# Reshaping a nanobody's interface with a VapC toxin

The target was a VapC family toxin from a type II toxin-antitoxin system of Alphaproteobacteria. The site was a mostly helical surface, where aromatic and aliphatic side chains lay among charged ones.

Target sequence: MSIAVLDSSAFLALVYGETGGEIVAERCRNGLMSTVNYSEVLTKQVERSQLGGAVTRYAKFLEIAIVDFDRELAEATAQLRRITRDRGLSFGDRACLALAIREKGYVLTADQAWKGLDVGCDIEMIR

Starting nanobody: QVQLVESGGGLVQPGRSLRLSCAASGYILSNSLTAWYRQAPGKQRELVASILGNIYTRYADSVKGRFTISRDNGKNTVYLQMNSLKPEDTAVYYCNVPPYDYWGQGTQVTVSS

Predicted starting complex, target first:
Amino acid sequence: MSIAVLDSSAFLALVYGETGGEIVAERCRNGLMSTVNYSEVLTKQVERSQLGGAVTRYAKFLEIAIVDFDRELAEATAQLRRITRDRGLSFGDRACLALAIREKGYVLTADQAWKGLDVGCDIEMIR
Amino acid sequence: QVQLVESGGGLVQPGRSLRLSCAASGYILSNSLTAWYRQAPGKQRELVASILGNIYTRYADSVKGRFTISRDNGKNTVYLQMNSLKPEDTAVYYCNVPPYDYWGQGTQVTVSS
Repeated sequence: MSIAVLDSSAFLALVYGETGGEIVAERCRNGLMSTVNYSEVLTKQVERSQLGGAVTRYAKFLEIAIVDFDRELAEATAQLRRITRDRGLSFGDRACLALAIREKGYVLTADQAWKGLDVGCDIEMIR
Repeated sequence: QVQLVESGGGLVQPGRSLRLSCAASGYILSNSLTAWYRQAPGKQRELVASILGNIYTRYADSVKGRFTISRDNGKNTVYLQMNSLKPEDTAVYYCNVPPYDYWGQGTQVTVSS
């Protein structure tokens, strides 16, 4: 069974009740998130001045592993630039993708830029 | 504006049951992490149970096997079924939704002979 790897848009959809968050809830138990994407999601929490720790509580409840962005992932992330540039995937998007490829998982995303991307793992659009 | 309203508390004898309700308005609970906490006099507030979706639940060890959290999405309500109540379950029970840290005002449960 393939492991779900969450990009920031998917996790935010879950935490803040956005369209597609219900799909994330069904898929993401025991899933993975890169520390890069975790930082992006925490940044949104900071920007919204939220003190309740929702990001941490959801991650803990669902047993989502926050995986350190190591040298191997940094190199893989850089290599993905060539095949993702035309779609405008950010550094964080490529970090998510690198993790999913390494772990033989698939990506959950809300970002339409990912649709139809042929990059070495499956991608599920949540909306 | 968001409101969470707890109800169903009361005074009961040990061994009996109560069902607490947390009804939400201005916020949709169906895919939110919703939790019950309790606070006894002189003690810190503690997590009792939490639910995400209709199938992911977690419980404090002290209540496992006795309490069941559930939701009715049609009524936008989360429930806590409390069976085999003990005096140590005496507390004010609060429901909580983590985004924006919404809390209800609480409902008192008292278990005594």

All structures and binding effects here were computed rather than measured, so they may be mistaken.

In the starting model, the binder's Leu33 in CDR1 and Ser50, Leu52, Tyr56 and Arg58 in CDR2 gathered around target Phe61. CDR3 lay across target Val15, Tyr16 and Ala54, while binder Tyr37 and Asn96 hydrogen-bonded to target Arg57. Each variant was made from the current lead and compared with it, beginning with this design.

## CDR1 and the residues around target Phe61

Asn31Leu + Arg58Leu came out behind in the prediction. Binder Arg58 had formed a salt bridge with target Glu63 and a hydrogen bond to the backbone of target Phe61. Leucine still touched the Phe61 side of the site but could make neither polar bond, and binder Leu31 only grazed target Glu22, against which the asparagine had rested. A new salt bridge from binder Asp101 to target Arg57 apparently did not make up the difference.

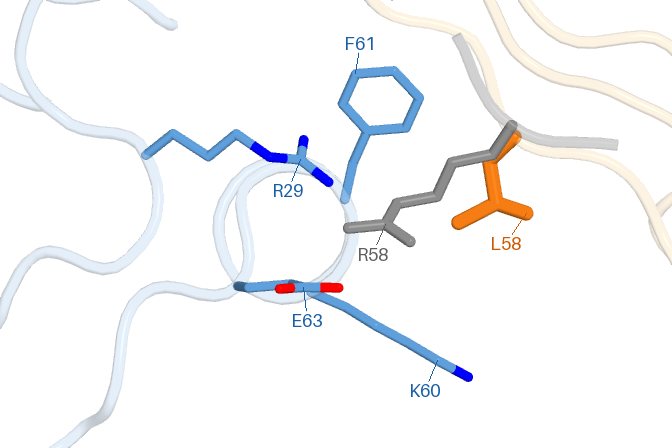
Arg58Leu near target Arg29, Phe61 and Glu63, with the old side chain in gray, the new one in orange and target residues in blue. Only one of the repeated predictions is pictured each time, with dashes for its possible hydrogen bonds; the text goes by what most predictions agree on, which may be fewer bonds.

Asn31Gly + Arg58Lys left predicted binding about the same, and the lead stood. Lysine preserved the bonds to target Phe61 and Glu63 without arginine's close approach to the like-charged target Arg29. Glycine gave up the contact with target Glu22, so a gain and a loss may have cancelled.

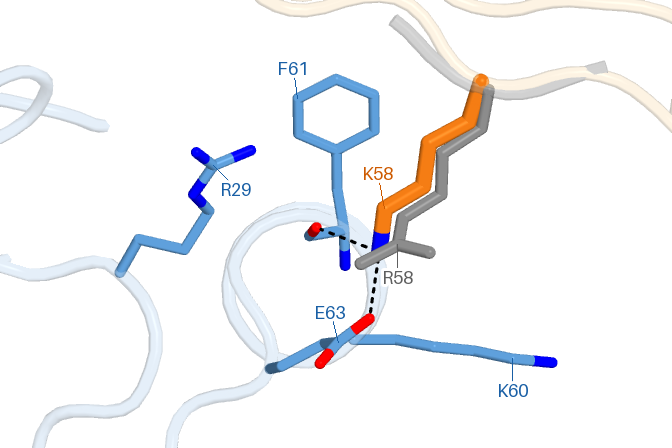
Arg58Lys beside target Arg29, Phe61 and Glu63.

Arg58Leu + Pro98Asn also finished about level in the prediction and was not kept. Leucine again shed both polar bonds. Target Arg57 gained a hydrogen bond from binder Asn98 and a salt bridge from Asp101, but lost its bonds to binder Tyr37 and Asn96. The tie suggested that the bridge to target Glu63 was dispensable, at least in this combination.

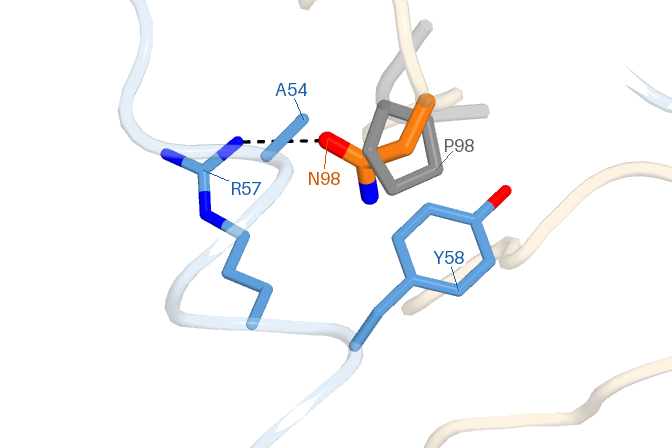
Pro98Asn with target Ala54, Arg57 and Tyr58.

Asn31Leu + Leu33Pro was a poorer predicted binder. It could not be placed reliably on the target, leaving no new contacts to inspect. Binder Leu33 had lain against target Arg57, Tyr58 and Phe61, with its backbone hydrogen-bonded to that tyrosine. Proline lacks an amide hydrogen and restricts the backbone, so it may have disrupted this arrangement.

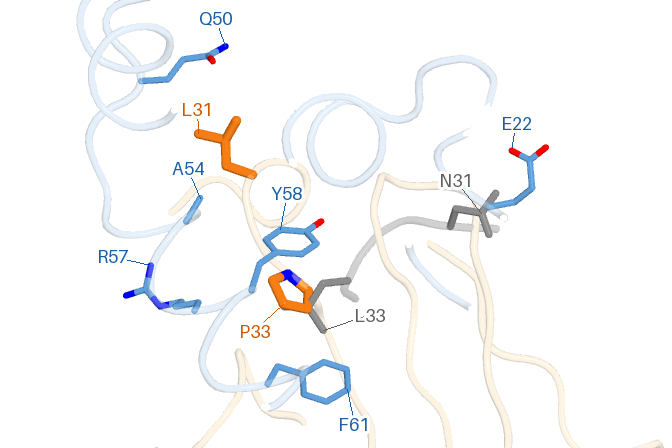
Leu33Pro and Asn31Leu with target Glu22, Arg57, Tyr58 and Phe61.

Leu33Pro + Ser50Arg + Tyr56Gly fell far behind in the prediction, again without a trustworthy pose. Besides repeating the proline, it put a long, charged side chain where a small serine had met target Phe61, and removed the ring that had covered target Arg29, Phe61 and Leu62. Any of the three changes could have contributed.

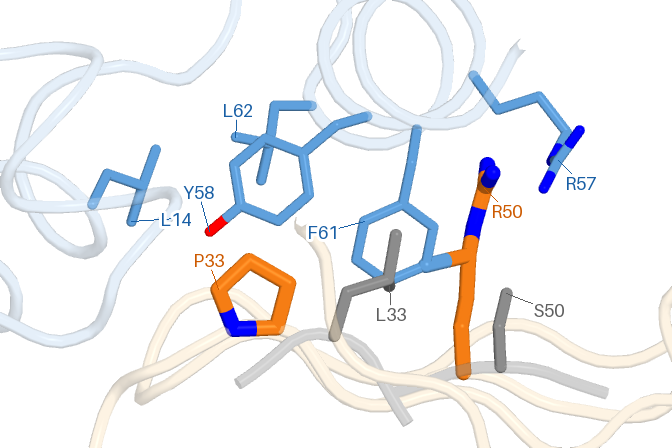
Leu33Pro and Ser50Arg among target Arg57, Tyr58, Phe61 and Leu62.

## CDR3 and the charged rim

Ala35Pro + Tyr100Asn was expected to hurt binding. Binder Tyr100 had rested against target Tyr16 and Gln50, whereas asparagine offered only a hydrogen bond to the glutamine. Position 35 lost its faint touch on target Arg57, and binder Pro99 left target Tyr58, although the Asp101 salt bridge appeared again. Lost aromatic packing and backbone strain from the new proline were both plausible causes.

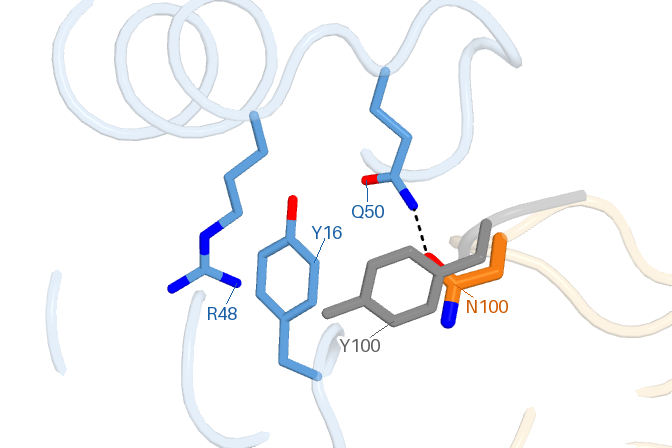
Tyr100Asn next to target Tyr16 and Gln50.

Arg58Lys + Pro98Val came out ahead in the prediction and became the current lead. Lysine again held target Phe61 and Glu63 without crowding target Arg29. Valine kept proline's contacts with target Ala54 and Arg57 and also reached target Tyr58, whose ring suited a branched, nonpolar neighbor. The earlier tie involving lysine hinted that valine mattered, but neither mutation was tested alone.

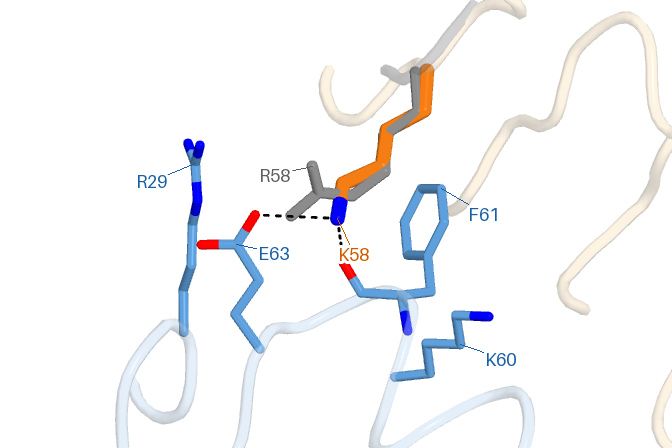
Arg58Lys with target Arg29, Lys60, Phe61 and Glu63.

## CDR2 over target Phe61 and Leu62

Ser50Ala + Leu52Tyr + Asp101Gln was a much poorer predicted binder. Binder Leu52 had nestled among target Tyr58, Phe61 and Leu62, but tyrosine lay against target Leu14 and Ala25 instead, and the nanobody shifted. Alanine still touched target Phe61, while glutamine gave up the lead's salt bridge to target Arg57. Binder Lys58 and Asn96 also lost their hydrogen bonds. The tyrosine may have been too large for leucine's place, with the missing charge adding to the cost.

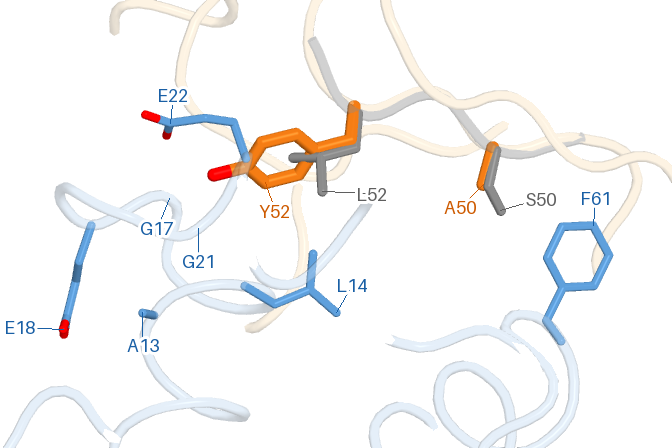
Leu52Tyr and Ser50Ala near target Leu14, Glu22 and Phe61, with the old binder laid onto the new pose.

The prediction put Ile55Gly + Tyr56Leu far behind as well. Binder Tyr56 had spanned target Phe61 and Leu62 while hydrogen-bonding to the backbone of target Ala25. Leucine, shorter and without a hydroxyl, retained only the Phe61 contact. Position 55 had no lasting contact before or after, though glycine could have loosened the loop.

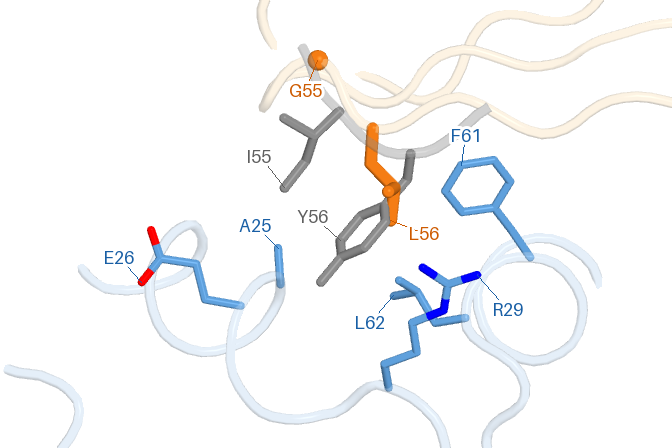
Tyr56Leu and Ile55Gly with target Ala25, Arg29, Phe61 and Leu62.

## The target surface from Val15 to Ala25

Asn31Arg + Asn54Thr came out behind in the prediction. Binder Asn31 had only brushed target Tyr58 in this lead, and arginine added just a glancing touch on target Gly17. Neither residue at position 54 engaged the target steadily, and binder Pro99 gained a contact with target Val15. The contacts did not explain the result.

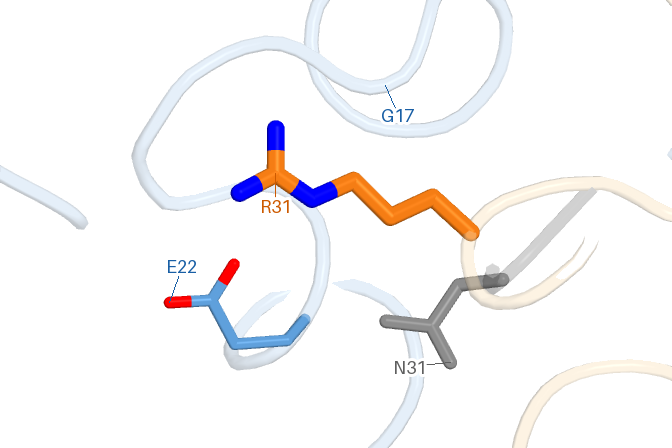
Asn31Arg near target Gly17 and Glu22.

Asn31Arg + Tyr100Arg was likewise expected to hurt. This time binder Arg31 settled against target Gly17 and hydrogen-bonded to its backbone, while position 100 exchanged target Tyr16 for Gln50. Both replacements of binder Tyr100 had now lost the Tyr16 contact, which suggested that pairing the two aromatics was useful.

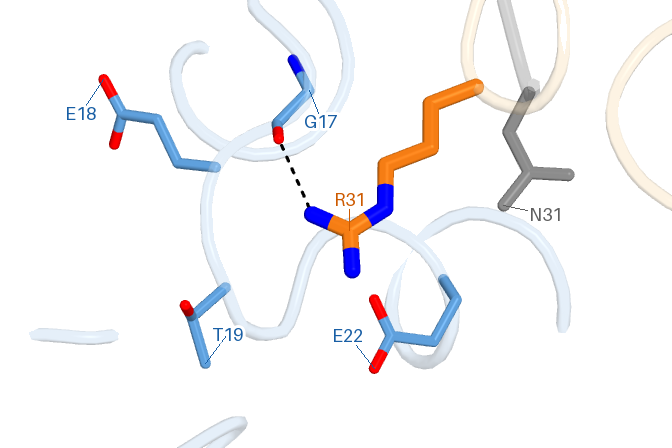
Asn31Arg beside target Gly17, Glu18, Thr19 and Glu22.

Gly53Phe + Pro99Val was a better predicted binder, and both mutations joined the current lead. Glycine had made no stable contact, whereas phenylalanine lay along target Gly21, Glu22 and Ala25. Small residues such as glycine and alanine leave a shallow helix face that a flat ring can cover. Position 99 moved from target Tyr58 to Val15 and Tyr16, and binder Ile55 picked up target Glu22. Better nonpolar packing in either loop could have accounted for the gain.

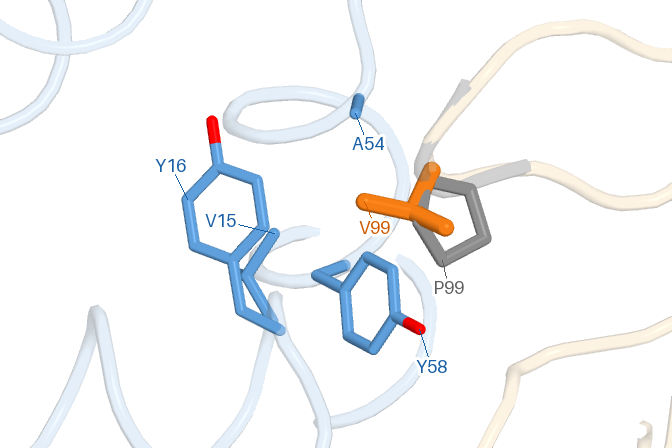
Pro99Val among target Val15, Tyr16, Ala54 and Tyr58.

## The hydrophobic center and its neighboring helix

Leu52Tyr + Ile55His was expected to hurt badly. Tyrosine again abandoned target Tyr58, Phe61 and Leu62, this time for target Leu14, Gly21, Glu22 and Ala25, and the pose shifted again. It gained a hydrogen bond to the Leu14 backbone, but binder Tyr37 and Tyr56 lost theirs. Histidine also gave up isoleucine's contacts with target Glu22 and Glu26. The new contacts seemed a poor trade for those displaced.

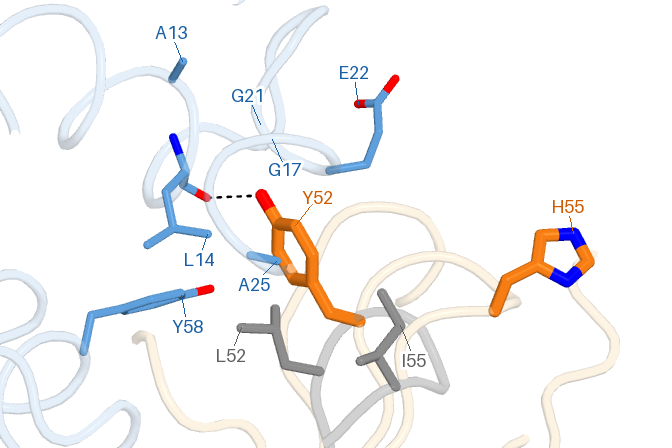
Leu52Tyr and Ile55His with target Leu14, Gly21, Glu22, Ala25 and Tyr58.

Ser50Thr + Leu52Ile + Val99Ile trailed the current lead in the prediction. Threonine stayed on target Phe61, but binder Ile52 lost that contact, and Ile99 traded target Tyr16 for Tyr58. Despite some gains elsewhere, the hydrogen bonds from binder Tyr37 and Tyr56 disappeared again. Branching next to the backbone at positions 50 and 52 may have disturbed a close fit, even with the chemistry little changed.

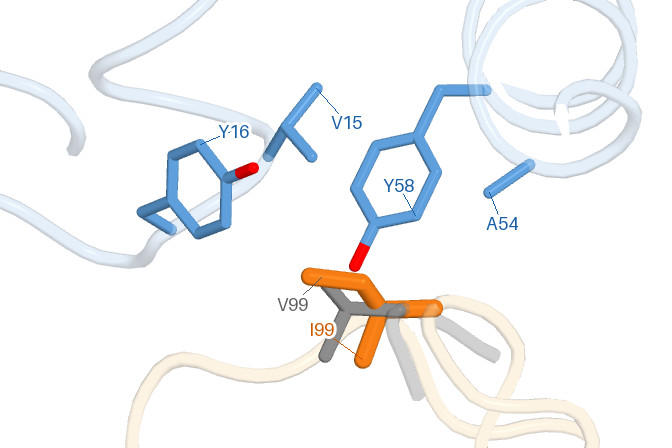
Val99Ile with target Val15, Tyr16, Ala54 and Tyr58.

Leu29Ile + Thr34Ile + Phe53Tyr came out ahead in the prediction and took over as the current lead. Binder Tyr53 kept the ring's contacts with target Gly21, Glu22 and Ala25 and added a hydrogen bond to the Glu22 backbone. Binder Asn31 also bonded to the backbone of target Gly17. The added hydroxyl offered a simple explanation, but the two isoleucines, though without steady target contacts, might have helped by shaping CDR1.

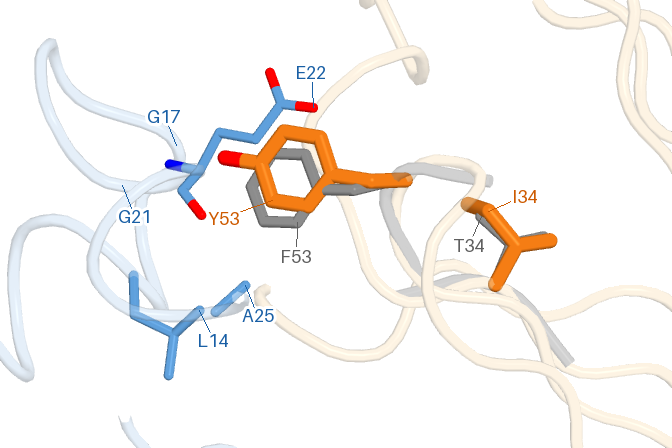
Phe53Tyr and Thr34Ile with target Gly17, Gly21, Glu22 and Ala25.

Leu33Tyr + Tyr56Ile was a poorer predicted binder. Binder Tyr33 preserved leucine's contacts and backbone hydrogen bond and also reached target Arg57. Ile56 touched only target Phe61, losing target Ala25, Arg29 and Leu62 along with the hydrogen bond. That resembled the earlier leucine replacement and made position 56 the likelier cause.

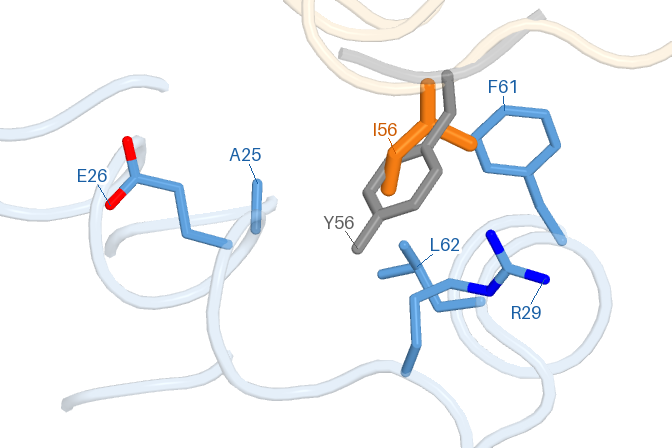
Tyr56Ile beside target Ala25, Arg29, Phe61 and Leu62.

## The whole interface

The best design carried Leu29Ile + Thr34Ile + Gly53Tyr + Arg58Lys + Pro98Val + Pro99Val. It was a far better predicted binder than the starting nanobody, with a confidently modelled interface.

Final sequence: QVQLVESGGGLVQPGRSLRLSCAASGYIISNSLIAWYRQAPGKQRELVASILYNIYTKYADSVKGRFTISRDNGKNTVYLQMNSLKPEDTAVYYCNVVVYDYWGQGTQVTVSS

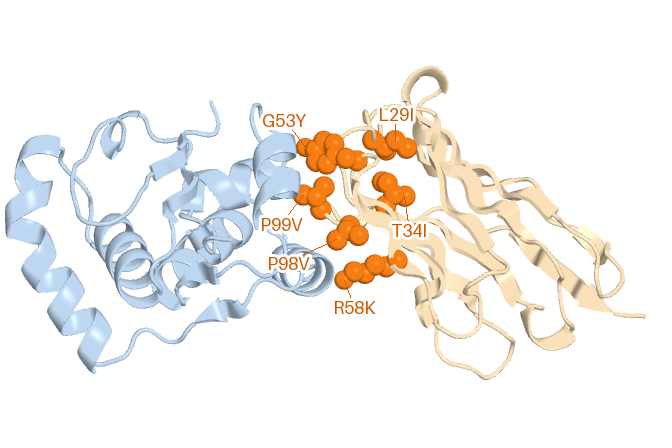
The final complex, with the target in pale blue, the binder in pale orange and side chains that differ from the start as orange spheres.

The predictions favored a close nonpolar fit around target Tyr58, Phe61 and Leu62, supplied by binder Leu33, Leu52 and Tyr56 with a small residue at position 50. Tyrosines at binder positions 53 and 56 combined broad packing with hydrogen bonds to the target backbone. In CDR3, the favored arrangement had compact valines at 98 and 99 and an aromatic ring at 100 against target Tyr16.

Around that center, the preferred design paired binder Lys58 with target Glu63, surrounded target Arg57 with binder Tyr37, Asn96 and Asp101, and kept binder Asn31 by target Gly17.

The predictions disfavored variants with proline at binder position 33 or 35, tyrosine or isoleucine at 52, leucine or arginine at 31, or no ring at 56 or 100. Because every variant combined mutations, the firmest warnings were the recurring ones: avoid proline at 33, avoid a bulky ring at 52, and keep the tyrosines at 56 and 100.